The starting design was a nanobody against the flagellar protein FliL from Methylococcaceae, and it sat with its CDR3 laid alongside one of the target's strands. Every structure and outcome described here was computed, and none was measured.

Target sequence: MRLSVLLLSFLLMSSWAYANEGSSSGEGGMEYLEITPKITVNLAEPRSYLLVNVQLLAEGPKAVEKLKKHMPAIKHELIMLLSGRSTDSIQTMEQREALRKETAAAIKKTLEHYEDSDGFRDAFFSEFLINY

Starting nanobody, numbered sequentially rather than by an antibody scheme: QVKLEESGGGSVQAGGSLRLSCAASGHLYDIRAMGWFRQVPGKEREGVARIKTRDGSTWYADSVRDRFTISQDNAKNTVYLQMNSLKLEDTAIYYCTLEMRFGPRGRVQLEVWGQGTQVTVSS

The binder's R107, Q109, E111 and W113 paired backbone to backbone with the target's Y132, I130, F128 and S126, and its E111 also formed a salt bridge with the target's R96. From the framework, F37 rested on the target's M93, E44 paired with its K101, and R45 lay against its E97 and F124. Each mutant was built on the best design so far, which I'll call the reference.

We begin with R101W, V108W and Q109G, all in CDR3. The binder's R101 had grazed the target's Q91 and Y132, V108 had rested on its L129, and Q109 had hydrogen-bonded to its Q91, I130 and Y132. The predicted effect was strongly negative. No reliable pose emerged, perhaps because two tryptophans crowded the site or glycine loosened the paired strand.

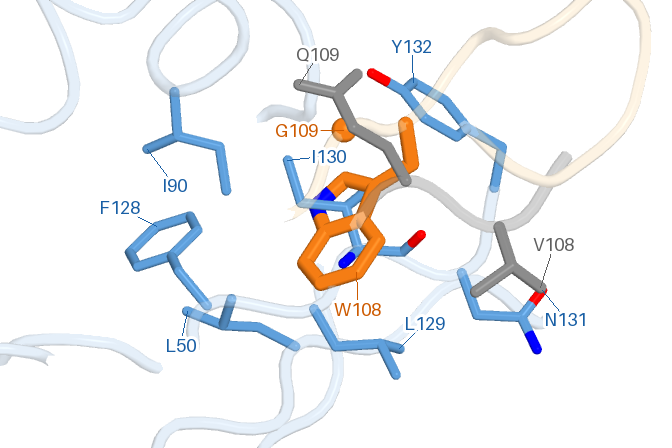
Q109G and V108W, overlaid on the reference pose near target L129, I130 and Y132, with old side chains gray, new ones orange and target residues blue. The close-ups each come from a single predicted structure, whose polar contacts are dashed; a bond that most other predictions lack is treated as absent in the text.

The second mutant carried T97D, V108L and V112G. Here T97 had just reached the target's M93, V108 had leaned on its L129, and V112 had brushed its S126 and E127. This one was predicted to bind far worse, and it could not be placed with confidence. A charge beside methionine and a glycine in the strand were both plausible costs.

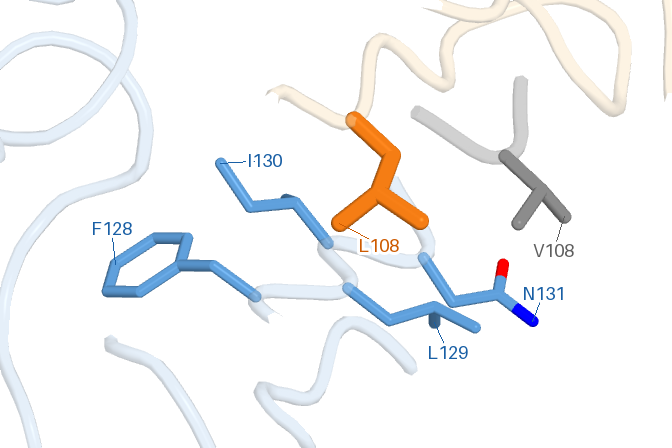
V108L, overlaid on the reference pose beside target F128 to N131.

Next came R101L and E111Y. While R101 had only skimmed the target's Q91 and Y132, E111 had held the salt bridge to its R96 and the backbone link to its F128. The pair was expected to reduce affinity sharply. With no dependable pose, I can only suspect the missing charge, since tyrosine cannot form that bridge.

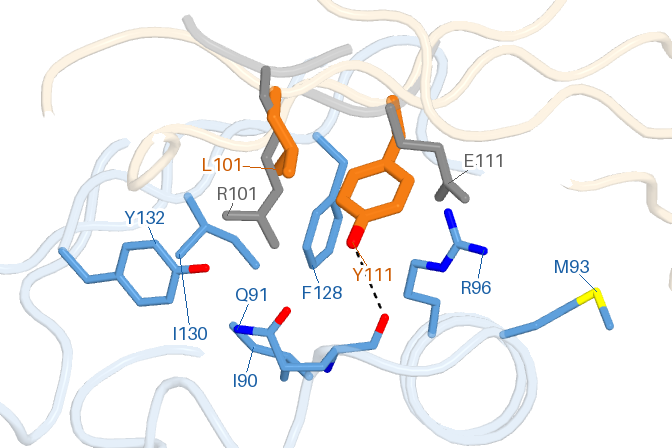
E111Y and R101L, with target Q91, R96, F128 and Y132.

R107P and L110R replaced an arginine whose backbone bonded to the target's Y132 and a leucine that lay on its L129. The result was a much poorer predicted binder, without a settled pose. Proline has no amide hydrogen to donate, and arginine put a charge by a greasy side chain, so either could have been responsible.

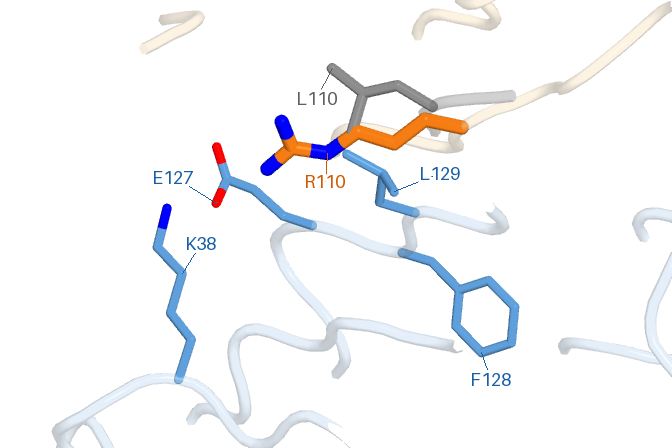
L110R, overlaid on the reference pose near target E127, F128 and L129.

Then there was a single edit in CDR2, R50L, where the arginine had made only glancing contact with the target's M93. The predicted effect was negative. The pose moved, the new leucine packed against the target's L3 and L6, and the binder's F37 lost M93. The leucine may have favored the target's hydrophobic N-terminal stretch at the expense of the original site.

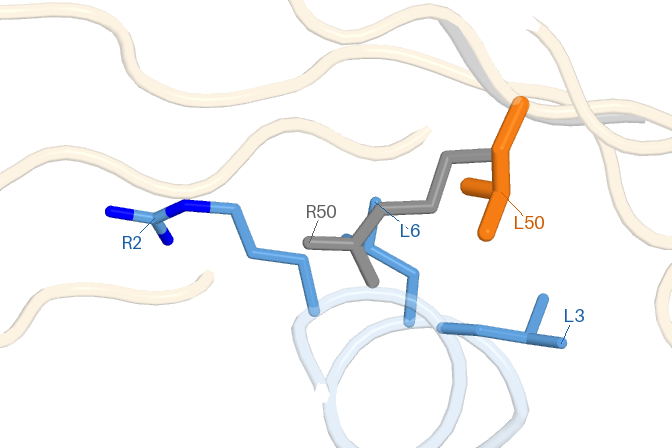
R50L beside target R2, L3 and L6, with the old binder overlaid on the new pose.

The sixth mutant combined T97I, at the fringe of the target's M93, with R107F, at the backbone link to its Y132. It was predicted to bind much worse, and no trustworthy pose was found. Both new side chains could in principle keep those contacts, so the cause was unclear.

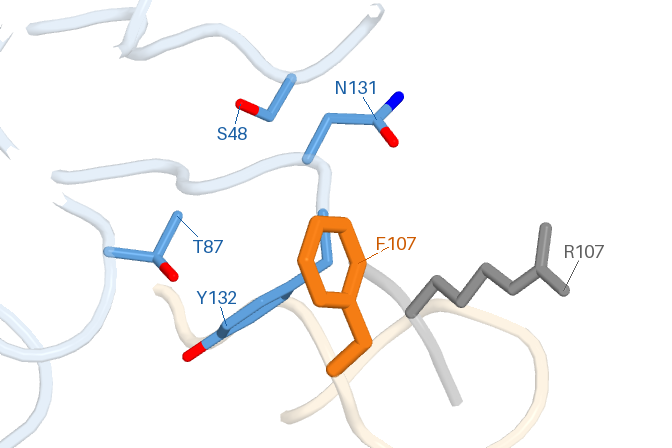
R107F, overlaid on the reference pose near target T87, N131 and Y132.

In R50K with L110V, the old arginine had grazed the target's M93 and the old leucine had covered its L129. A large drop in affinity was expected. The complex had no well-defined pose; possibly valine was too short to cover L129, though the lysine could also have mattered.

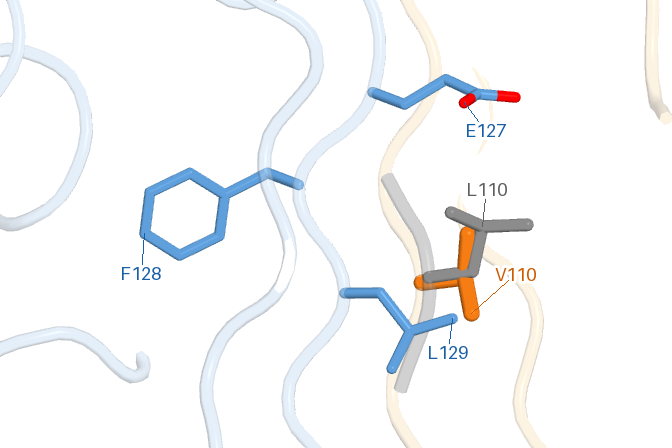
L110V, overlaid on the reference pose beside target E127, F128 and L129.

E99I, R101F and F102V changed three light CDR3 contacts, with the target's R96, its Q91 and Y132, and its L129, respectively. Together they gave a far poorer predicted binder that found no convincing placement. Such faint contacts hardly explain that, although losing an acid near R96 may have contributed.

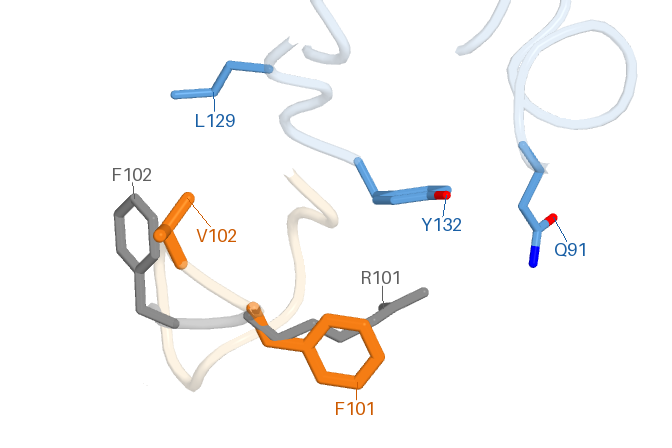
R101F and F102V, overlaid on the reference pose near target Q91, L129 and Y132.

R107G and L110P returned to the backbone link with the target's Y132 and the packing on its L129. The predicted effect was heavily negative, and the pose was again uncertain. Glycine and proline both tend to disfavor strands, which may have undone the pairing.

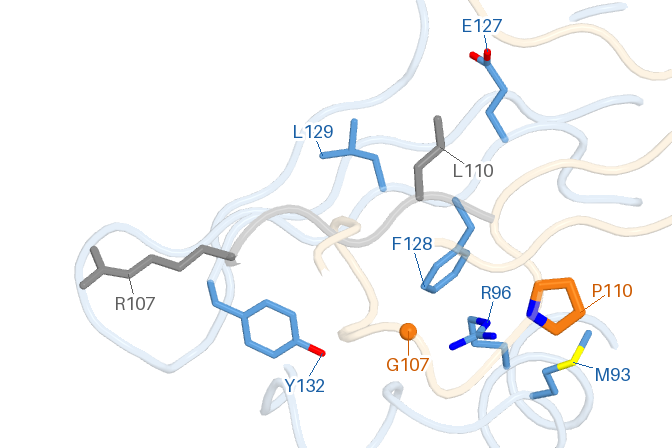
L110P and R107G, overlaid on the reference pose near target E127, L129 and Y132.

The tenth mutant joined A33M in CDR1 with Q109L. The alanine had made no lasting contact, while the glutamine had bonded to the backbones of the target's Q91 and I130 and to its Y132. This mutant was predicted to bind better, and it became the reference. The new M33 reached the target's M93, and L109 kept the backbone link to I130 while packing on that residue. The binder's R101 also gained a hydrogen bond to the target's Q91, and R107 settled against its Y132. Added hydrophobic contact probably outweighed the glutamine's lost bonds, but I can't divide the credit between the edits.

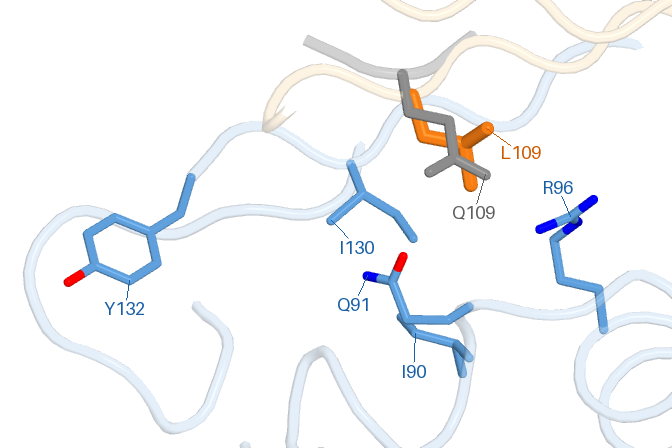
Q109L, with target I90, Q91, R96, I130 and Y132.

On that background came T97V, R101A and V108S. The threonine had barely met the target's M93, the arginine had bonded to its Q91, and the valine had sat on its L129. The trio was expected to enhance affinity, so all three were carried forward. In a shifted pose, V97 packed on M93, A101 made no steady contact, and S108 hydrogen-bonded to the backbone of the target's Y132. The binder's F102 now lay on L129, and the backbone of R107 bonded to Q91. Valine plausibly suited the methionine better than a polar threonine had, and F102 may have taken over the old packing role of position 108.

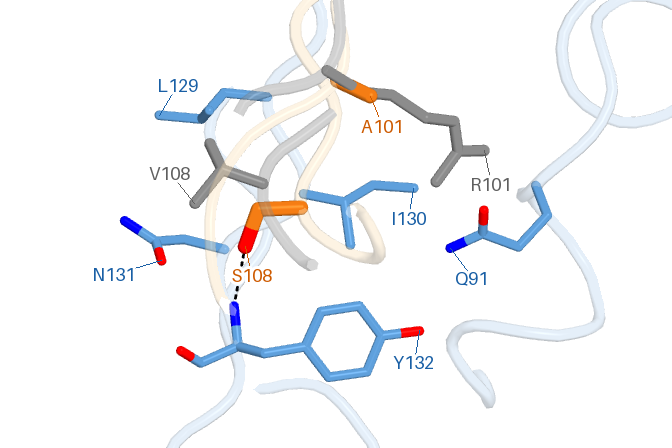
V108S and R101A, with target Q91, L129 and Y132.

Now consider R107K and L109Y. By this point R107 had a salt bridge to the target's D88, a backbone bond to its Q91 and packing on its Y132, while L109 lay on its R96 and paired with its I130. The mutant was a far poorer predicted binder. The pose shifted, and K107 retained only the contact with Y132. Y109 kept its backbone link, packed on R96 and I130, and added a hydrogen bond to R96. Charge alone apparently could not stand in for arginine's longer, forked side chain, though the tyrosine's bulk could also have displaced the loop.

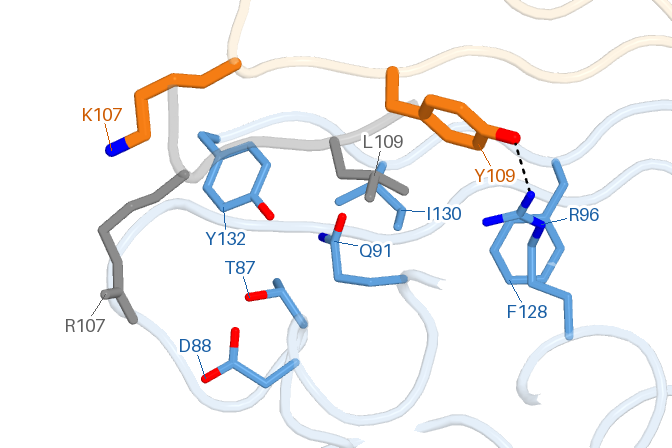
L109Y and R107K, with target D88, Q91, R96, I130 and Y132.

G106R changed a CDR3 glycine that had no steady contact with the target. The predicted effect was positive, and this mutant became the reference. The arginine made no steady contact either, so the interface offered no direct explanation. Replacing glycine may have stiffened the loop.

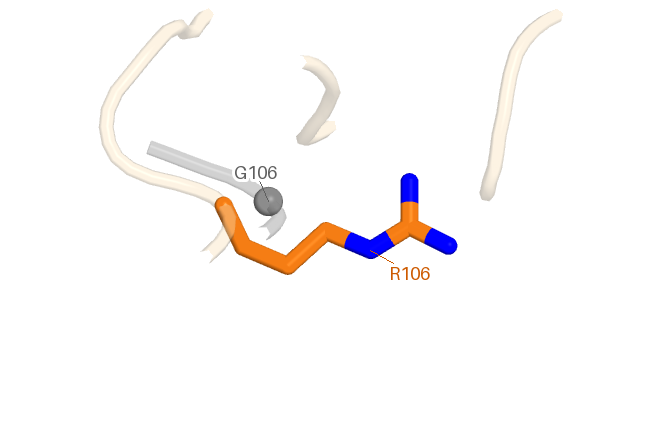
G106R, with no target residue close enough to be drawn.

Another mutant brought together R32M, M33A and L110I. The binder's R32 had brushed the target's Q91, M33 had packed on its M93, and L110 had spanned its E127 and L129. These edits were expected to reduce affinity greatly. Neither CDR1 position held a contact afterward, and I110 kept only L129. As the pose moved, the binder's R107 lost its hydrogen bond to Y132, L109 left R96, and W113 lost its bond to the backbone of F125. New contacts with the target's K101 and N131 seemingly did not make up for thinner packing on both helix and strand.

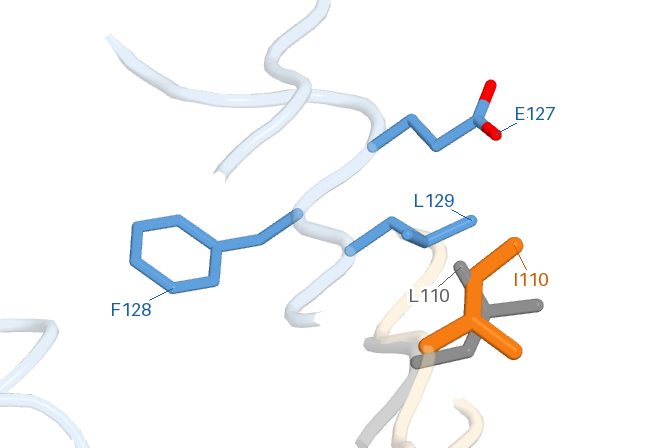
L110I, with target E127, F128 and L129.

R105S and R107F replaced one arginine with no stable contact and another that engaged the target's T87, D88, Q91 and Y132. This mutant was predicted to bind far worse, with no credible pose. Phenylalanine could supply neither the salt bridge nor the side-chain hydrogen bonds, which made it the likelier cause.

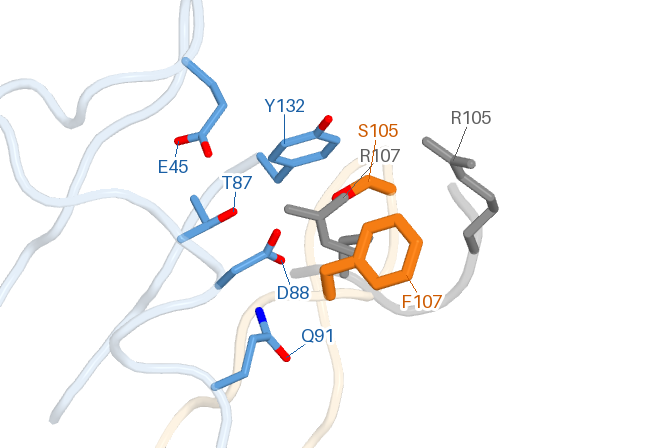
R107F and R105S, overlaid on the reference pose near target T87, D88, Q91 and Y132.

The best design overall therefore carried A33M, T97V, R101A, G106R, V108S and Q109L. It was a far better predicted binder than the start, and its interface was modelled with confidence.

Final sequence: QVKLEESGGGSVQAGGSLRLSCAASGHLYDIRMMGWFRQVPGKEREGVARIKTRDGSTWYADSVRDRFTISQDNAKNTVYLQMNSLKLEDTAIYYCVLEMAFGPRRRSLLEVWGQGTQVTVSS

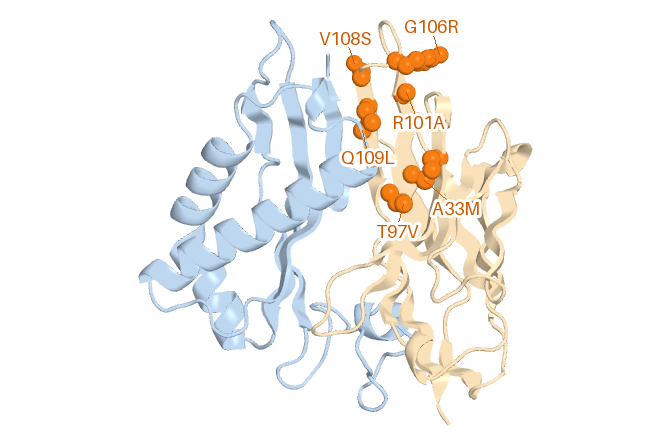
The final complex, with the target pale blue, the binder pale orange and the side chains that differ from the start as orange spheres.

So what did this target want? The predictions favored a CDR3 paired with the target's strand, through binder positions 109, 111 and 113 against I130, F128 and S126. They favored hydrophobic cover for the target's M93 from M33, F37 and V97, for its I130 from L109, and for its L129 from F102 and L110. Around that core, the binder's acidic E99 and E111 met the target's R96, E44 met its K101, and R107 met its D88 and Y132. A small polar residue suited position 108, a long side chain was dispensable at 101, and arginine was preferred to glycine at 106.

The predictions argued against leucine at binder position 50, and more tentatively against glycine or proline in the paired strand and new aromatics at 108, 109 or 111. Every mutant that replaced the binder's R107 or L110 was predicted to bind far worse. Those edits always came with others, but I would keep both residues.